A tryptophan sat on a helix at this binding site, flanked by glutamates, with a pair of phenylalanines and several acidic loop residues nearby. It belonged to the target, the cystatin fetuin-A-type domain of antihemorrhagic factor jMSF from Gloydius blomhoffii.

Target sequence: VRGDLECDDREAKEWADQAVRYINEHKLHEYKQALNVIKNIVVVPWNGDLVAVFLKLNLLETECHVLDPTPVEKCTIRPQQNHAVEMDCDAKIMFDVETFKQDVFVKCH

The binder was an antibody Fv, starting from: VH: QVQLQESGPGLVKPSQTLSLTCSFSGFSLDEPGELVGWIRQPSGKGLEWLAHIAYNDDKVYNPSLKSRLTISKDTSKNQVSLKITSVTAADTAVYFCARGHTRYPMYFSWGQGTLVTVSS VL: DIQMTQSTSSLSASVGDRVTITCRASQSIRDNLNWYQQKPGKAVKLLIYWASLLLSGVPSRFSGSGSGTDYTLTISSLQQEDFATYFCQQTRSEHWTFGQGTKLEIK

A model of the two together, with the target as the first chain:
């Protein structure tokens, strides 16, 4: 079991970006969400070719509407001092190491 | 089905630039996580990693060869290219390209290799 | 950067033998280690990733183990088709470097 992937490893950000991409592409919220902090990441091997990646993420609401074609990286983070617009999400990515296909499951709080 | 095929000049003279092309099918280098690398093997010797290029145009080179290497991609043609400048006999090898992934690092699918000989 | 050493360049064995091939990293690679098999005239084949996970379709007689800097590939009962060269590779750093290889030959 690979529990030693660290939140600041380069791979961790790429996994987290996949979860954020899913959230924004499936329009789970009115405004695009940007990755703030990777709170936890665990990679769990499954039946040989499958791995499960579990993520705990803190996200910040941006000023871009989810229908806006602007990439989330270029969106302004909504100001914090009036009302904090943070969100915590749990994500699971099931990744097939042979085909590179994935399924993403997300719950935000 | 994933397939990769290397092509190159076969024979190159010393001091010239070696140009290699990896043509692939069964995946797109536009997709997040996708990566193609180059590895070489001199006759009777081990594998030497040279470089790789990812879907987002991120490039990594073997530090001992970095000044001589250039990797690039043309995703519309499903091709990755490698150039090696100022070649010598030490660059004689079989050259492989291989498909990998940025989030789960490994070379899963390899081409059959192409021999390049550097000789006067 | 991280150097990978396979101290044995060739190894003689007979069909049925238990064979162990070793790989050492110059610093901890935290199981970011792959094993590959190369046969003359064949494409290089990934066998094991993440130090110990066996790729689908690879015979169960292959196994990987180790941690930190020291890793091993084991073939529990050597078959005729297993005579090949075996390479380890680290992916802990951005430079995915290989070991020198261990050639497994018929005794």

Binder residues are marked HC (heavy chain) or LC (light chain) and numbered sequentially along each chain; unmarked numbered residues are the target's. Every structure and outcome here came from computation, and none was measured. Each design added a mutation to the running best, initially the starting antibody.

The first design, LC Arg30→Asp, replaced an arginine that formed salt bridges with the target's Glu6 and Asp9 and hydrogen-bonded to the Asp4 backbone. The prediction was that it left the antibody binding far less tightly. No reliable pose emerged, but an acid facing this acidic loop would plausibly be repelled.

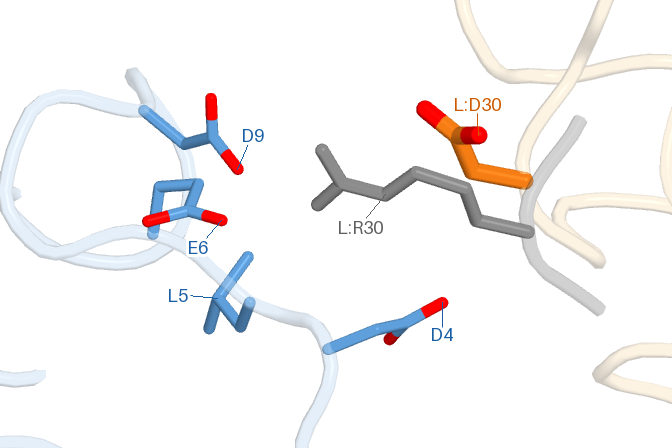
LC Arg30→Asp, with the old side chain gray, the new one orange, and target Asp4, Leu5, Glu6 and Asp9 blue. Here and below, any dashes link polar atoms that lie close in one sampled model; the discussion ignores those that don't recur across predictions.

HC His101→Ile changed a CDR-H3 residue resting against Phe95 and Phe100. Carrying it, the binder was expected to attach about as firmly. Isoleucine reached both rings, suggesting that nonpolar bulk could stand in for histidine.

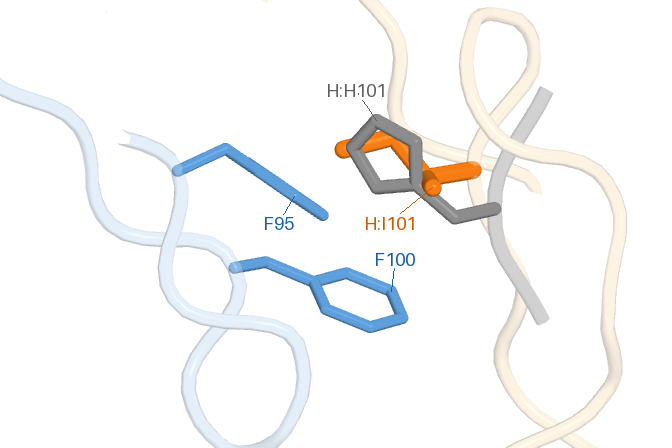
HC His101→Ile beside target Phe95 and Phe100.

LC Arg30→Phe put an aromatic ring in place of the arginine bridging Glu6 and Asp9. The computed effect was strongly unfavorable. The binder could not be placed with confidence; perhaps a large, oily group suited the charged loop poorly.

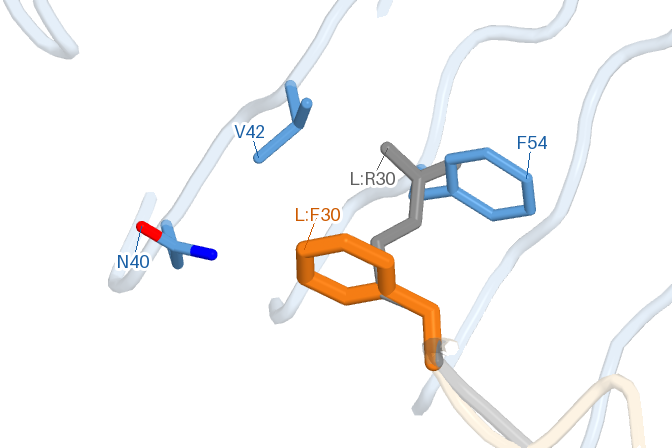
LC Arg30→Phe, with the old binder overlaid on the new pose, and target Asn40, Val42 and Phe54.

HC Arg103→Leu replaced a side chain that lay along Glu14, Trp15 and Gln18 and hydrogen-bonded to Gln102. Predicted binding became far weaker. With no dependable pose, the reason was uncertain, though branched leucine may have fitted the helix less easily than flexible arginine.

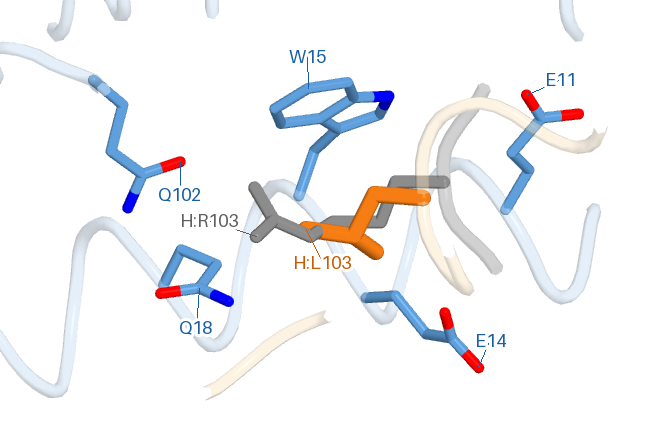
HC Arg103→Leu with target Glu14, Trp15, Gln18 and Gln102.

HC His101→Ser shrank the residue touching Phe95 and Phe100. With it, the modelled binder probably attached less firmly. Serine kept Phe100 but lost Phe95, a loss that new hydrogen bonds to Glu14 and Gln18 elsewhere apparently did not repay.

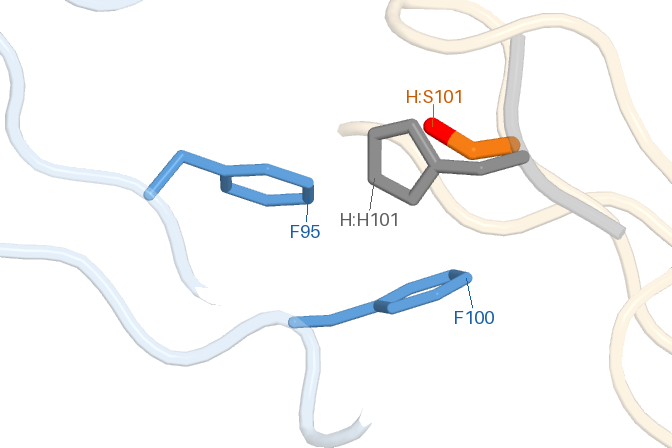
HC His101→Ser beside target Phe95 and Phe100.

HC Gly100→Tyr added a large ring where glycine only grazed the target's Phe100. For predicted binding, this was highly unfavorable. No trustworthy pose was available to explain it, but CDR-H3 may have needed glycine's small size or backbone freedom here.

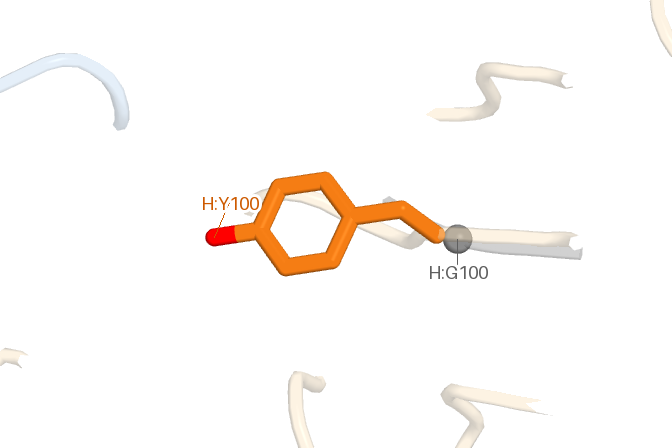
HC Gly100→Tyr, with the old binder overlaid on the new pose.

LC Leu53→Tyr enlarged a CDR-L2 residue lying against Pro45. It left the antibody predicted to bind about as tightly. Tyrosine met the same proline, so its extra bulk seemed to add little.

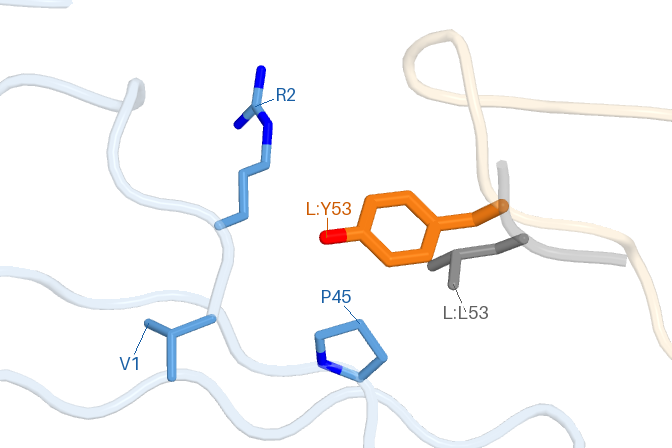
LC Leu53→Tyr near target Val1, Arg2 and Pro45.

HC Phe108→Arg introduced a positive charge where phenylalanine leaned on Glu98. Carrying it, the binder was expected to attach far more firmly, and this became the running best. Arginine kept that contact, added a salt bridge to Glu98 and reached Phe100. Its likely advantage was offering both a countercharge for the acid and a long stem for packing.

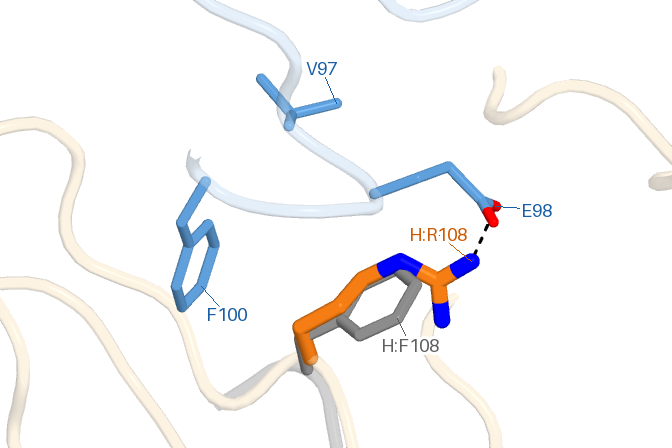
HC Phe108→Arg with target Val97, Glu98 and Phe100.

On that background, HC Arg103→Gly removed the side chain contacting Glu14, Trp15, Gln18 and Gln102. The computed effect was slightly favorable, and the mutation was carried forward. Glycine kept the backbone hydrogen bond to Trp15, while HC Pro32 reached Gln18, HC His101 met Trp15 and HC Tyr55 hydrogen-bonded to Glu14. Less bulk may have let these neighbors settle against the helix.

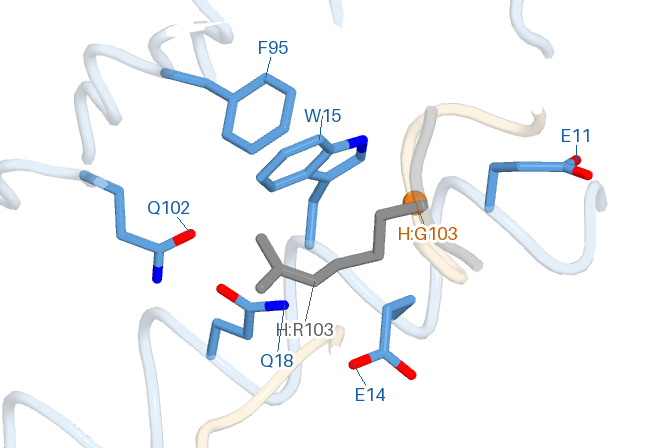
HC Arg103→Gly with target Glu14, Trp15, Gln18 and Gln102.

HC Gly103→Leu put a side chain back where only the backbone had bonded to Trp15. The antibody was predicted to bind far less tightly. Leucine touched Glu14, Trp15 and Gln18, but HC Pro32 lost Gln18 and Arg21, and HC Tyr55 lost Glu14. It seemed to act as a wedge, making contacts at its neighbors' expense.

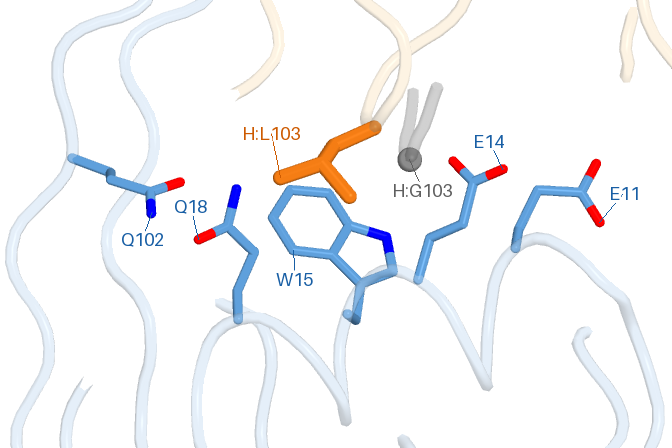
HC Gly103→Leu with target Glu11, Glu14, Trp15 and Gln18.

HC Pro32→Glu placed an acid in CDR-H1, where proline rested on Gln18 and Arg21. With it, the modelled binder attached less firmly. Glutamate kept both contacts and formed a salt bridge with Arg21, but also came close to Glu25. That repulsion, or the loss of proline's rigidity, may have outweighed the new charge pair.

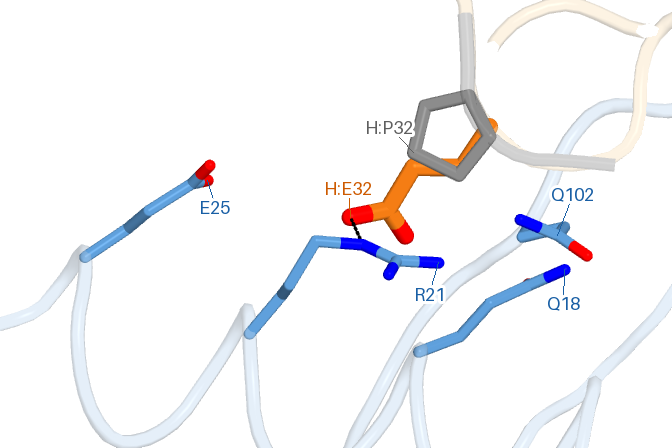
HC Pro32→Glu near target Gln18, Arg21 and Glu25.

HC Glu34→Tyr changed a residue that by now only brushed Phe100. It had essentially no effect on predicted binding. Tyrosine lay against Phe100, but HC Arg99 lost a hydrogen bond to the Thr99 backbone, so gains and losses may have cancelled.

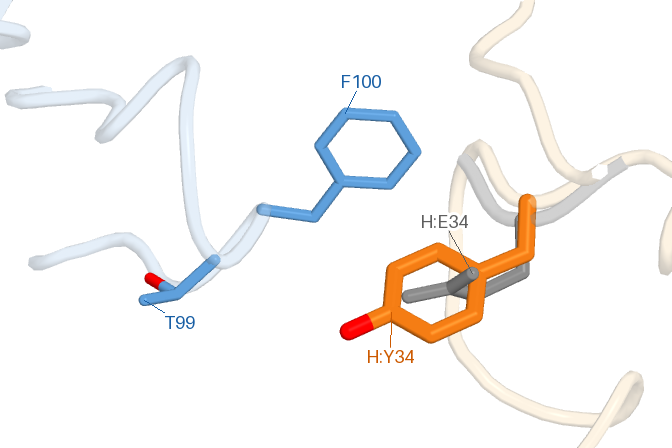
HC Glu34→Tyr beside target Thr99 and Phe100.

HC His101→Ser came up again, now that the histidine touched Trp15 as well as Phe95 and Phe100. It left the antibody binding less tightly in the prediction. Serine retained only Phe100, supporting the idea that this aromatic cluster needed a larger side chain to fill it.

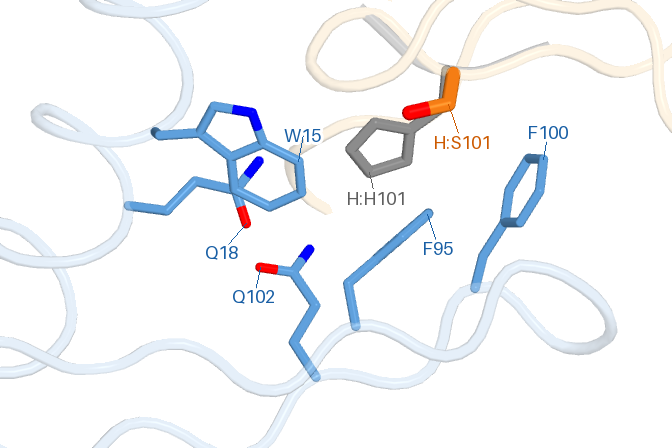
HC His101→Ser with target Trp15, Phe95 and Phe100.

HC Gly103→Thr added a small, branched side chain at the backbone contact with Trp15. Carrying it, the binder was expected to attach far less firmly. Threonine touched Glu14 and Trp15, but the neighboring contacts gained with glycine disappeared. Since arginine had been tolerated and leucine had not, branching near the backbone looked more troublesome than size alone.

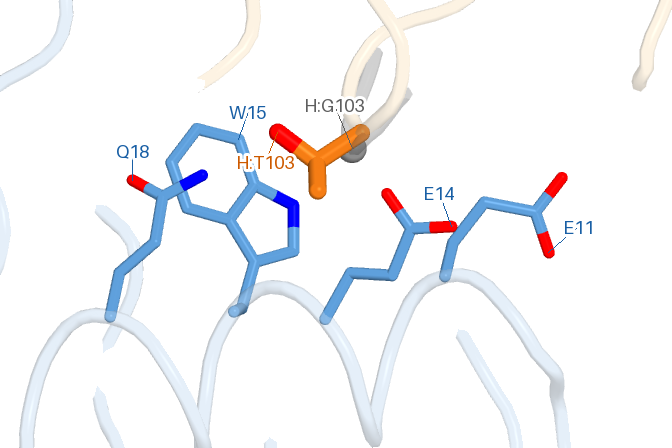
HC Gly103→Thr with target Glu11, Glu14, Trp15 and Gln18.

LC Arg30→Asn swapped the partner of Glu6 and Asp9 for a neutral amide. The computed effect was negligible. Both salt bridges went, but the asparagine's backbone hydrogen-bonded to that of Val1, and HC Tyr104 engaged Arg2. Positive charge thus seemed dispensable on this background, and aspartate and phenylalanine may have suffered more from what they introduced than from what they removed.

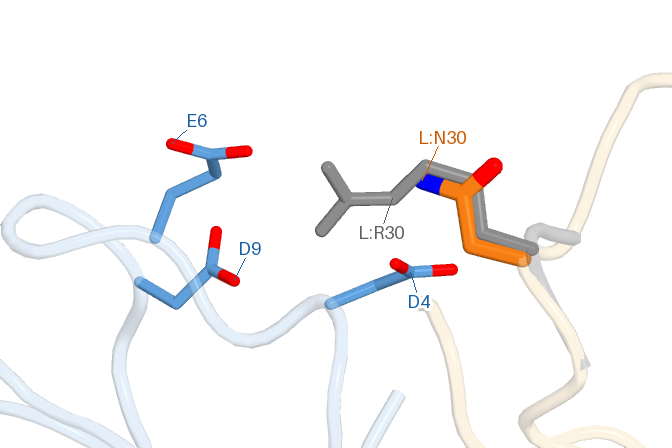
LC Arg30→Asn near target Asp4, Glu6 and Asp9.

HC Glu34→Leu made the residue skimming Phe100 nonpolar. Predicted binding stayed about as tight. Leucine settled against Phe100 and HC Glu31 paired with Lys101, while LC Leu53 lost Pro45. As with tyrosine, closer contact from this position appeared to bring no net benefit.

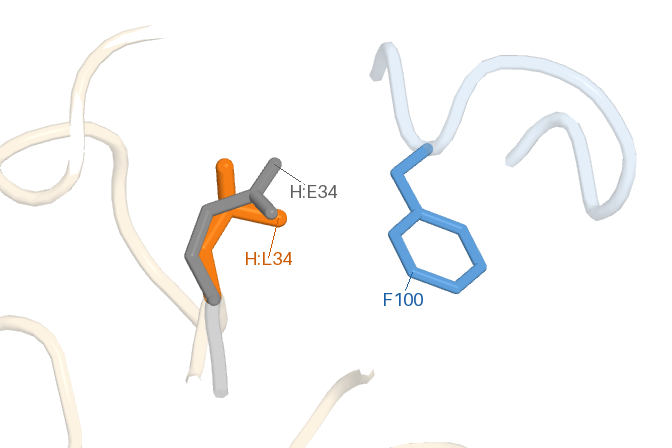
HC Glu34→Leu beside target Phe100.

HC Tyr104→Val trimmed a ring that touched Trp15, Val51, Phe95 and Val97. With it, the modelled binder attached more firmly, and the design became the running best. Valine kept only Phe95, while LC Trp50 picked up Val51. A compact nonpolar residue may have fitted this hydrophobic patch more comfortably, although the contacts alone did not explain the gain.

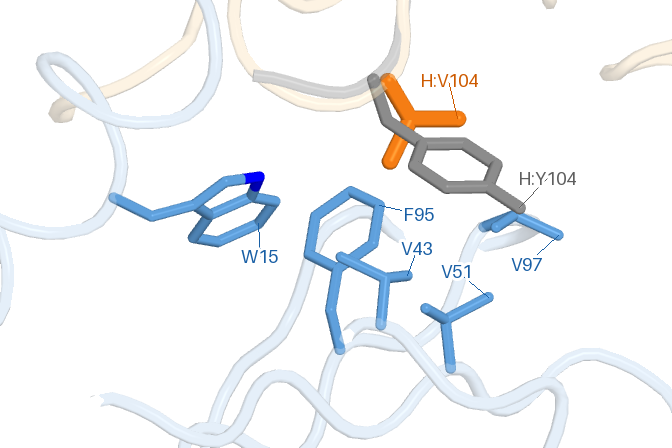
HC Tyr104→Val with target Trp15, Val51, Phe95 and Val97.

LC Leu53→Val shortened a side chain then touching Val1 and Pro45. For predicted binding, it was roughly neutral. Valine held Pro45 and let go of Val1, suggesting that contact with the target's first residue mattered little.

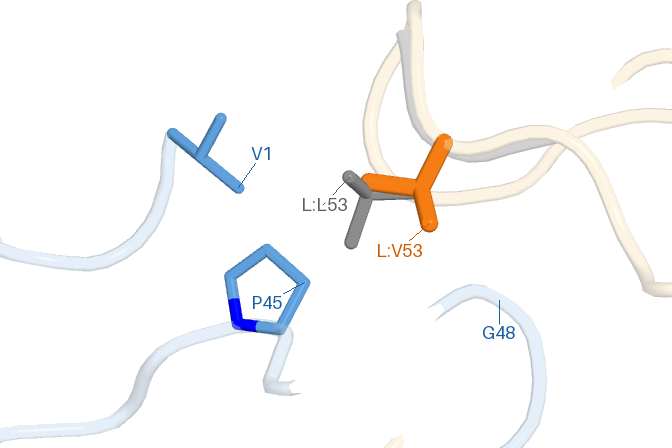
LC Leu53→Val near target Val1, Pro45 and Gly48.

HC Met106→Leu exchanged one nonpolar residue for another against Phe100. The antibody was predicted to bind about as tightly, so methionine stayed. Leucine met the same ring and apparently did the same job.

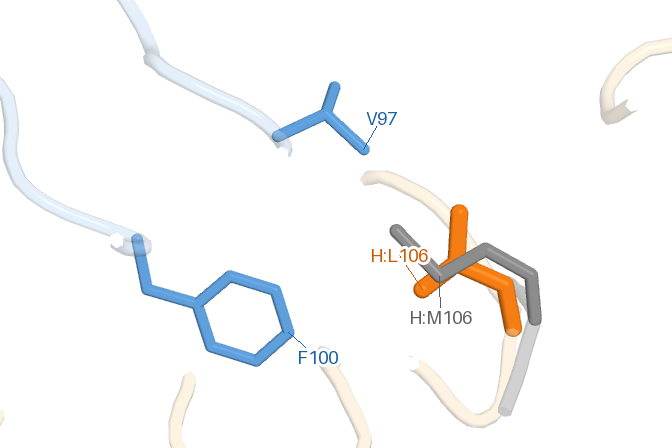
HC Met106→Leu beside target Val97 and Phe100.

The best design of the series carried HC Arg103→Gly/Tyr104→Val/Phe108→Arg. It was predicted to bind far better than the start, with a confidently modelled interface.

Its sequence: VH: QVQLQESGPGLVKPSQTLSLTCSFSGFSLDEPGELVGWIRQPSGKGLEWLAHIAYNDDKVYNPSLKSRLTISKDTSKNQVSLKITSVTAADTAVYFCARGHTGVPMYRSWGQGTLVTVSS VL: DIQMTQSTSSLSASVGDRVTITCRASQSIRDNLNWYQQKPGKAVKLLIYWASLLLSGVPSRFSGSGSGTDYTLTISSLQQEDFATYFCQQTRSEHWTFGQGTKLEIK

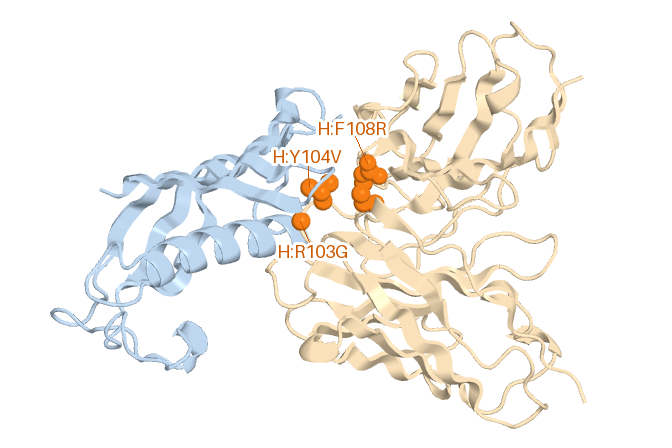
The whole complex, target pale blue and binder pale orange, with HC Arg103→Gly/Tyr104→Val/Phe108→Arg as orange spheres.

The predictions favored an interface built around CDR-H3. The largest gain came from arginine at HC 108, beside Glu98 and Phe100, although the final model showed its packing without the salt bridge. The aromatic patch of Trp15, Phe95 and Phe100 preferred fitted bulk: histidine or isoleucine at HC 101, valine over tyrosine at HC 104, and methionine or leucine at HC 106. Along the helix, glycine did best at HC 103, and proline beat glutamate at HC 32. The acidic loop accepted arginine or asparagine at LC 30, while HC 34 and LC 53 tolerated each replacement tried.

The predictions argued against leucine or threonine at HC 103, a large ring at HC 100, serine at HC 101, an acid near Glu25, and an acidic or oily aromatic residue at LC 30. Against this target, they often favored a side chain that left room for its neighbors over one that made more contacts of its own.